Researcher: What surface of the target does this binder cover?

Modeller: A helical stretch and neighbouring loops of a DUF771 domain-containing protein from Enterococcus, with both charged and hydrophobic side chains. All the structures and binding outcomes here are computed, not measured.

Researcher: The binder is a nanobody, and numbering runs sequentially along each chain.

The target sequence is: MTQLIESKISIKIPSNLILIEKAKVLELENQSLIGQTWNAKDVTNRLGGKDIRDWKLVFYKHREEVDIKNGGFVKFPTRKGMPWKFHAKMTAHFIDNHWKEFMETKDRF

The starting nanobody is: QLQLVESGGGLVQAGGSMRLSCAASRNIDDYKMGWHRQAPGKQRELVAKILGFEPDYADSVKGRFTISRDNTKNTVYLQMNSLKVEDTAVYYCAALFIPTGQVYWGQGTQVTVSS

Predicted starting complex, target first:
Amino acid sequence: MTQLIESKISIKIPSNLILIEKAKVLELENQSLIGQTWNAKDVTNRLGGKDIRDWKLVFYKHREEVDIKNGGFVKFPTRKGMPWKFHAKMTAHFIDNHWKEFMETKDRF
Amino acid sequence: QLQLVESGGGLVQAGGSMRLSCAASRNIDDYKMGWHRQAPGKQRELVAKILGFEPDYADSVKGRFTISRDNTKNTVYLQMNSLKVEDTAVYYCAALFIPTGQVYWGQGTQVTVSS
């Protein structure tokens, strides 16, 4: 009673989709900023060597939004000598969204 | 409008210490605070500033001066140690409102270091 029907089929992948190996997906995820924590040096490097005093001022201007205490992604120093910590992926997006502000802000104080 | 009032200045012998205070008329949580000074015949120059808890100093005072802030008292301090005659100046408290960049100045306090 068992019958086997074999056929060759062609499946066209829609132009908005691709077939990709699971290993390649994991590799691309590892190359993302997911799960990374940045320090102040990482932020300076991401901004092409922008003066640390200038870009810190931008984060302070937006503190209500970005401070981890308010549900944000930046751990501000709360005492002398405490380091900055940044959620890398969220900080990269913030920099992209505020790129003009980062380039134009100067600490003139 | 923020008002800043300096106190603690006066006459001190070289090698001595002095602490300046700057009282603000309102909460200073959203302000970058600083001290500048102006000696006779010279331009006003930065002495020290503090953003959050991170101080920054002019090279001429590093290791001798310490800026600090007490936000609960709306006050910023300048501890000046190992004073030199060249530290003689009028010392001005300054505040920058971080959201707008508006800067406010006190009227200044005289510090005179005698040899």

How does asparagine in place of Asp56, in the binder's CDR2, affect the bound state?

Modeller: It is predicted to destabilise it. Asp56 forms a salt bridge with the target's Arg53, and the variant cannot be placed reliably on the target. Losing the negative charge is the likely cause.

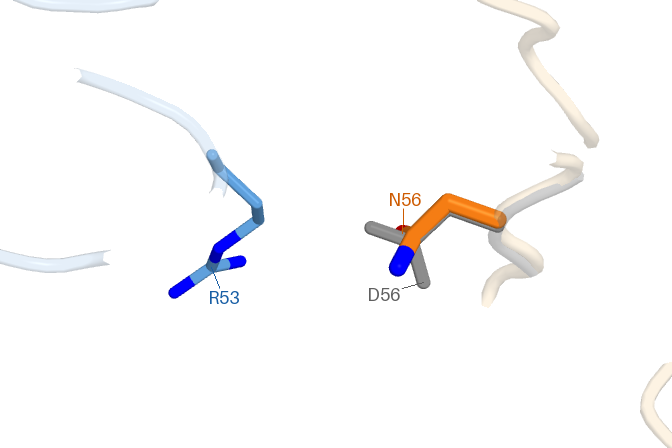
Asparagine (orange) in place of the binder's Asp56 (gray), with the target's Arg53 in blue. Only one of the repeated predictions is pictured each time, with dashes for its possible hydrogen bonds; the text follows the consensus of the predictions, so the two can differ.

Researcher: What is tyrosine in place of Asp56 likely to do to binding?

Modeller: The prediction is weaker binding. Tyrosine rests against the target's Arg53, but that apparently cannot replace the salt bridge. Aspartate stays.

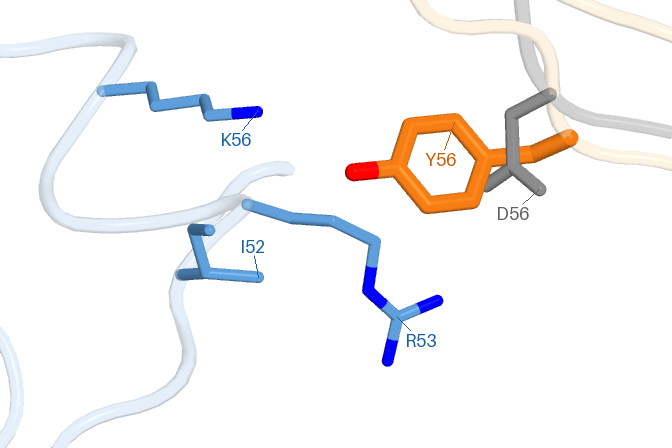
Tyrosine in place of Asp56, with target residues Ile52, Arg53 and Lys56.

Researcher: I need something at least as good as the start. Does aspartate in place of Glu54, in CDR2, clear that bar?

Modeller: Yes, its predicted binding is about the same. The shorter acid keeps the salt bridge to the target's Lys56 and the hydrogen bond to Trp84. It loses packing against that tryptophan, while the binder's Phe53 gains contact with target Pro77 and Lys80. With no clear advantage, the change is set aside.

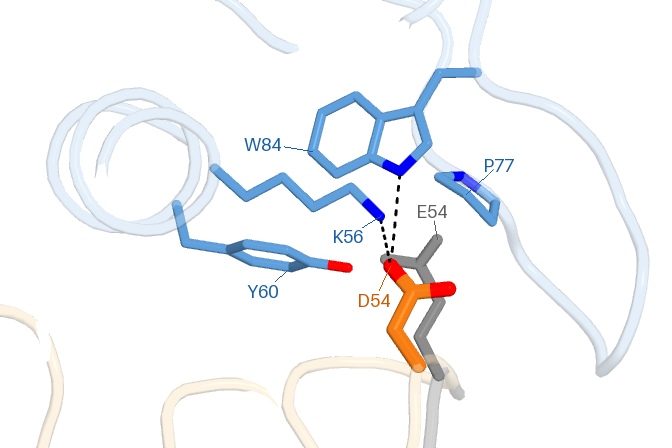
Aspartate in place of Glu54, with target residues Lys56, Tyr60, Pro77 and Trp84.

Researcher: How does leucine in place of Gly52, also in CDR2, compare with the start?

Modeller: It falls far short in predicted affinity. Glycine only grazes the target's Tyr60, and leucine leaves no dependable bound arrangement. The loop may need glycine's small size or unusual backbone angles.

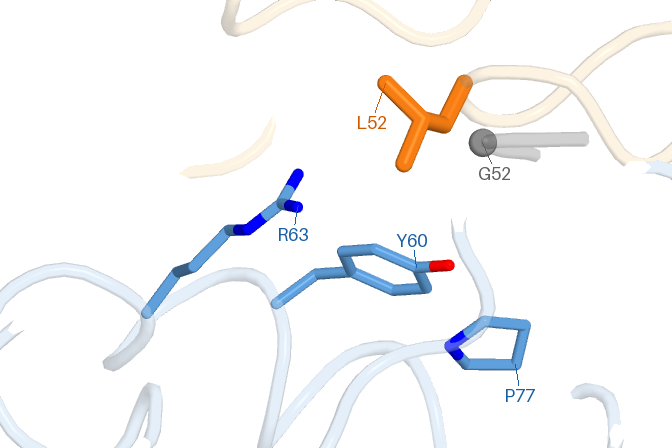
Leucine in place of Gly52, with target residues Tyr60, Arg63 and Pro77.

Researcher: Does threonine in place of Phe53, next along CDR2, weaken or strengthen the grip?

Modeller: It weakens the modelled grip. Both residues lie against the target's Thr78 and Arg79, and threonine even adds a hydrogen bond to the Arg79 backbone, so the contacts do not explain the loss.

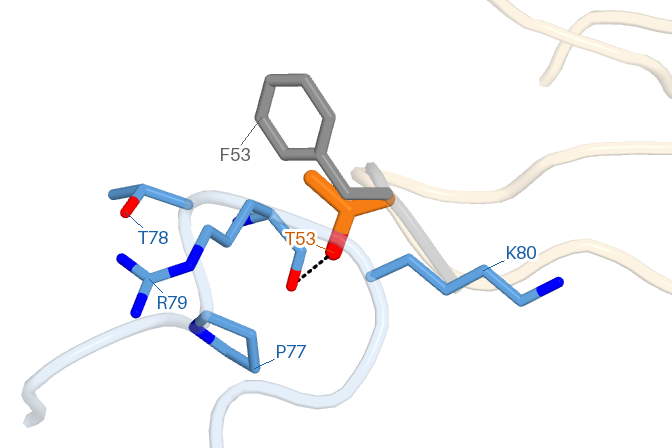
Threonine in place of Phe53, with the target loop from Pro77 to Lys80.

Researcher: Choose one label for leucine in place of Gly101, in CDR3: beneficial, detrimental or neutral.

Modeller: Beneficial, by a large predicted margin. Glycine has no consistent target contact, whereas leucine brushes the target's Leu57 and Lys106. The binder's Leu51 and Leu96 also settle against Leu57, so the gain may come from a better-knit hydrophobic cluster. This variant becomes the current lead.

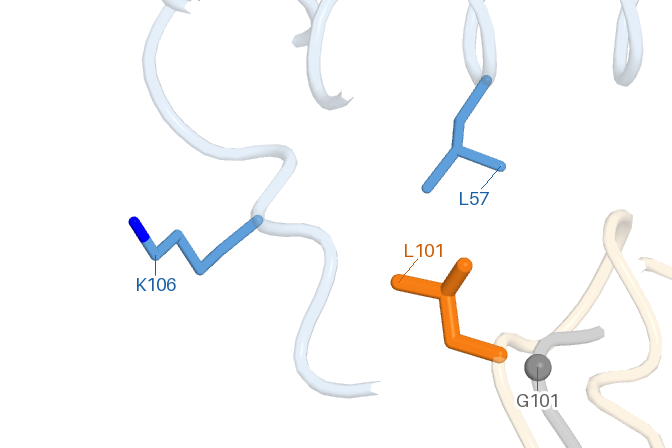
Leucine in place of Gly101, with target residues Leu57 and Lys106.

Researcher: On that lead, what is the impact of histidine in place of Lys32, in CDR1?

Modeller: The computed stability of the complex is essentially unaltered. The salt bridge to the target's Asp107 becomes a hydrogen bond, and contact with its Phe109 persists, while binder Leu96 leaves target Leu57. The lead keeps lysine.

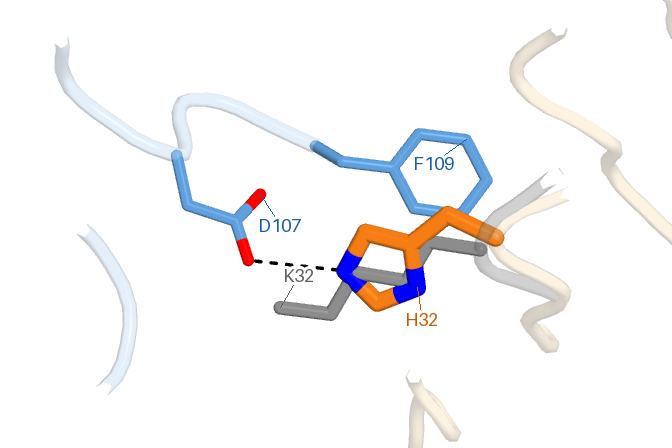
Histidine in place of Lys32, with target residues Asp107 and Phe109.

Researcher: What is methionine in place of Lys32 likely to do?

Modeller: It is expected to enhance binding, and it joins Leu101 in the current lead. Methionine still lies against the target's Phe109, but the bridge to Asp107 goes, and binder Leu96 and Ile98 lose their packing with target Leu57. An uncharged, greasy chain may suit the aromatic ring better, though the contacts alone do not explain the gain.

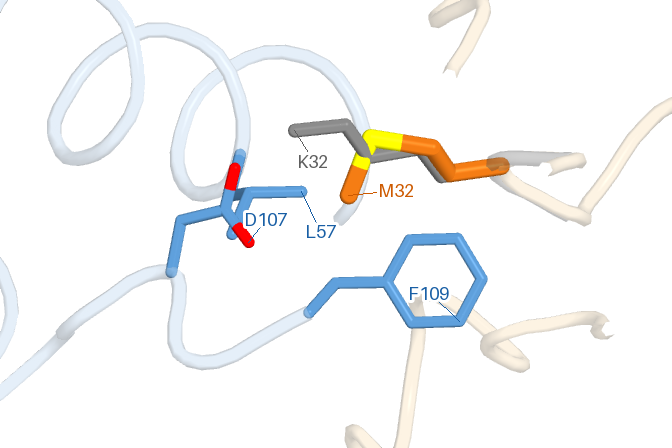
Methionine in place of Lys32, with target residues Leu57, Asp107 and Phe109.

Researcher: Does valine in place of the binder's Gly52 at least match the current lead?

Modeller: No, it is predicted to bind far worse. Valine presses on the target's Tyr60, which glycine only skims, but packing is lost between binder Leu51 and target Leu57, and between binder Glu54 and target Trp84. As with leucine, a bulky side chain here seems to disturb the loop.

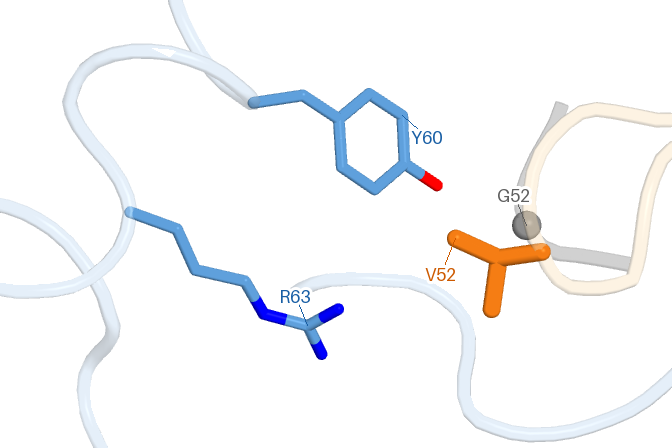
Valine in place of Gly52, with target residues Tyr60 and Arg63.

Researcher: How does glutamate in place of Ala95, in CDR3, compare in affinity?

Modeller: It is computed to fall short of the current lead. Either residue hardly reaches the target's Phe109. Binder Asp30 gains a salt bridge to target Arg63, and binder Ile98 regains target Leu57, but binder Leu51 loses it. The cost appears to be indirect.

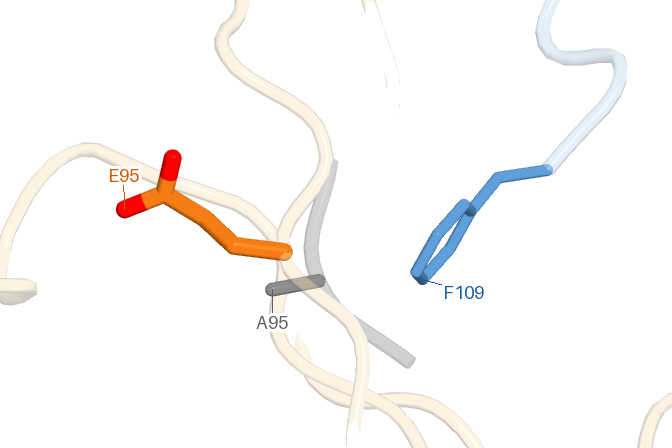
Glutamate in place of Ala95, with the target's Phe109.

Researcher: Does lysine in place of Pro99, in CDR3, loosen or tighten the grip?

Modeller: Neither, the predicted grip is essentially unchanged. Proline lightly touches the target's Lys61, while lysine forms a salt bridge with its Glu64. Pairing charges means shedding water, which may cancel the benefit. Proline stays.

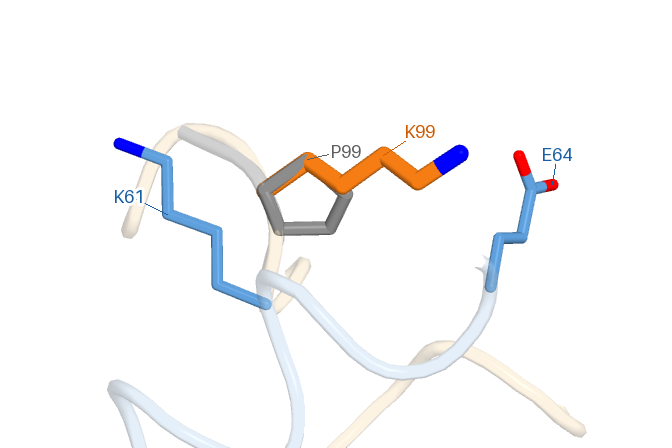
Lysine in place of Pro99, with target residues Lys61 and Glu64.

Researcher: Is proline in place of the binder's Phe53 beneficial, detrimental or neutral?

Modeller: Beneficial in the predictions, so it is carried forward. Proline keeps the contacts with the target's Thr78 and Arg79 and adds Pro77. Binder Glu54 now also meets Pro77, and binder Pro55 meets target Lys80. Proline's restricted backbone may hold CDR2 in a shape that fits this target loop.

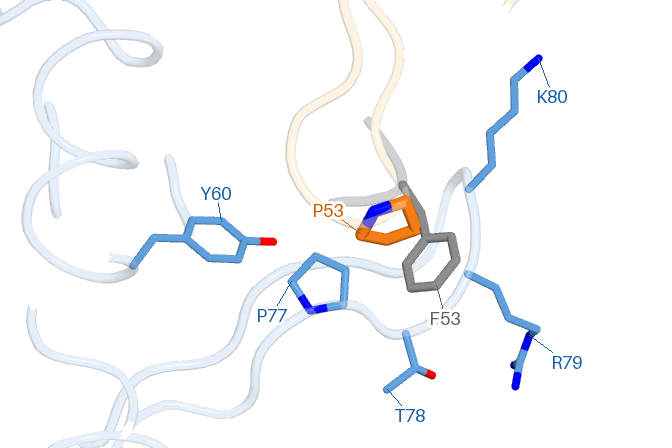
Proline in place of Phe53, with the target's Tyr60 and its loop from Pro77 to Lys80.

Researcher: How would you characterise the effect of tryptophan in place of the binder's Ala95?

Modeller: The modelled bound state is destabilised. Despite its size, tryptophan only grazes the target's Phe109, as alanine does. Binder Glu54 trades its salt bridge with target Lys56 and its contact with Pro77 for Lys80 and the Gly81 backbone. Binder Leu51 again loses target Leu57, suggesting that larger residues at position 95 unsettle the interface from a distance.

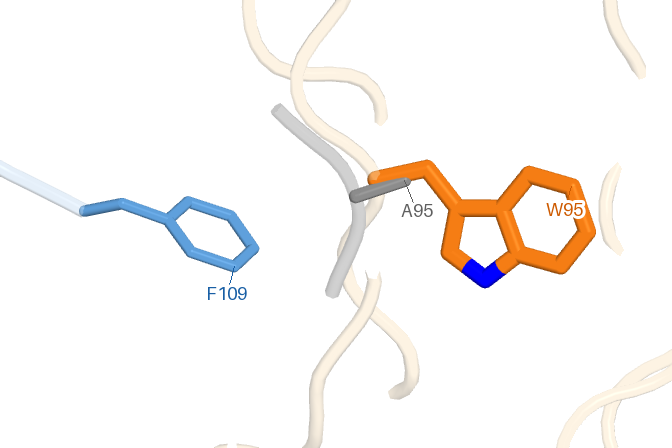
Tryptophan in place of Ala95, with the target's Phe109.

Researcher: What should I expect from leucine in place of the binder's Met32?

Modeller: Little or no difference in predicted binding. Both hydrophobic side chains sit against the target's Phe109, apparently doing the same job. The current lead retains methionine.

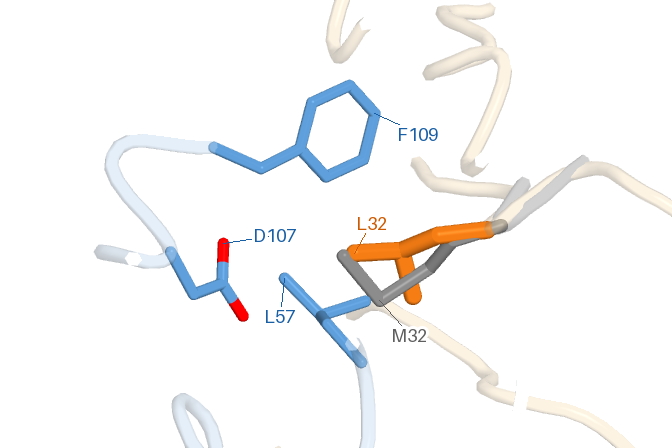
Leucine in place of Met32, with target residues Leu57, Asp107 and Phe109.

Researcher: Does tryptophan in place of the binder's Glu54 clear the bar set by the current lead?

Modeller: No, its computed binding falls far short. Tryptophan lies along the target's Pro77, Lys80, Gly81 and Met82, but gives up the salt bridge to Lys56 and the hydrogen bond and packing with Trp84. Binder Asp56 also loses its bridge to target Arg53, and binder Leu51 parts from target Leu57. The new packing seems a poor exchange for those charge pairs.

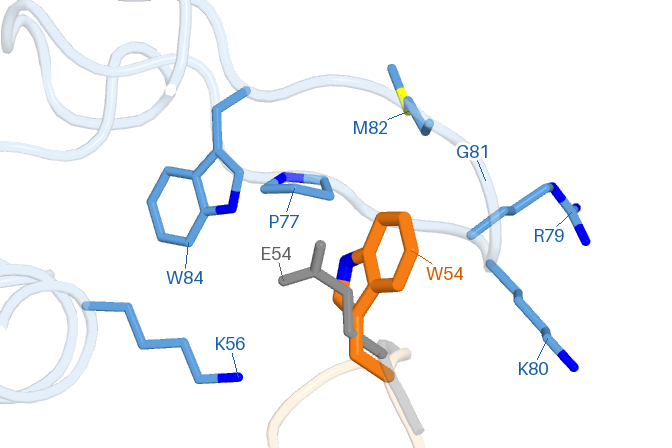
Tryptophan in place of Glu54, with target residues including Lys56, Pro77, Lys80, Met82 and Trp84.

Researcher: How does alanine in place of Val103, in CDR3, compare with the current lead?

Modeller: It matches it closely in predicted affinity. Valine rests on the target's Phe109, while alanine makes no lasting contact. Other binder residues around that ring may be enough. Valine is kept.

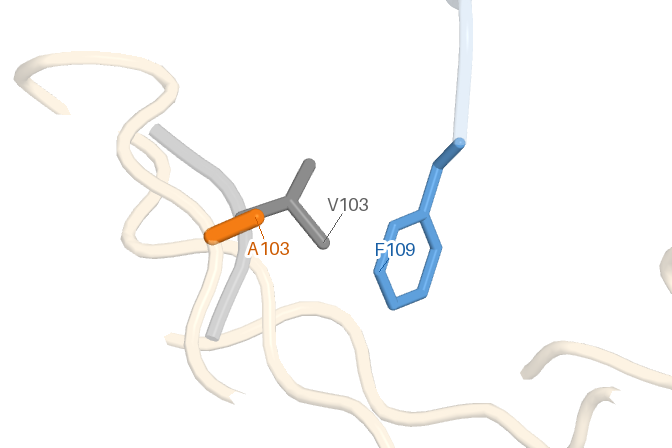
Alanine in place of Val103, with the target's Phe109.

Researcher: Does histidine in place of the binder's Pro53 weaken or strengthen the grip?

Modeller: It is predicted to weaken it. Histidine still touches the target's Thr78 and Arg79 and hydrogen-bonds to the Thr78 backbone, but loses Pro77, while binder Pro55 loses target Lys80. As with threonine, a backbone hydrogen bond seems to count for less than overall fit.

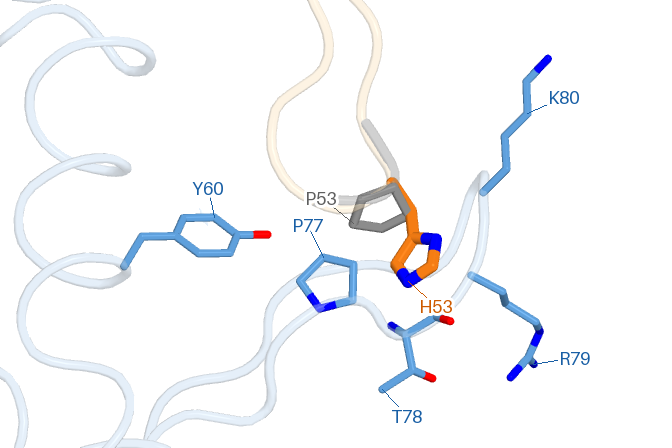
Histidine in place of Pro53, with the target's Tyr60 and its loop from Pro77 to Lys80.

Researcher: Which design comes out best overall?

Modeller: The one with methionine in place of Lys32, proline in place of Phe53 and leucine in place of Gly101. It is predicted to bind far better than the start, with a confidently modelled interface.

Its sequence is: QLQLVESGGGLVQAGGSMRLSCAASRNIDDYMMGWHRQAPGKQRELVAKILGPEPDYADSVKGRFTISRDNTKNTVYLQMNSLKVEDTAVYYCAALFIPTLQVYWGQGTQVTVSS

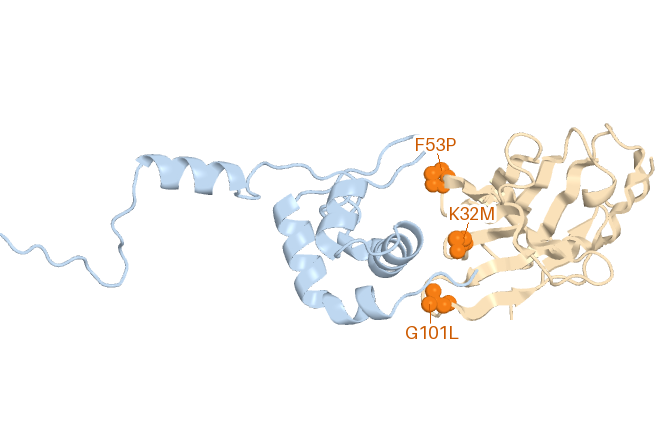
The whole final complex, with the target pale blue, the binder pale orange and the side chains that differ from the start as orange spheres.

Researcher: What does this target want from a binder?

Modeller: The predictions favour two acids in CDR2: glutamate or aspartate at 54 for the target's Lys56 and Trp84, and aspartate at 56 for its Arg53. They prefer glycine at binder position 52, followed by proline against the target's Pro77 to Arg79.

They also favour hydrophobic cover in two places. On the target helix bearing Leu57 and Tyr60, the binder offers Leu51 and Ile98, with Leu101 at the edge. Around the target's Phe109, methionine or leucine at binder position 32 joins His36, Ala94, Leu96 and Lys49, which also pairs with target Asp107. Binder positions 99 and 103 look more tolerant.

They argue against bulk at binder position 52, large replacements for its Ala95, and removing either CDR2 acid. An extra salt bridge or hydrogen bond is no assurance of better predicted binding, especially when established contacts are lost in exchange.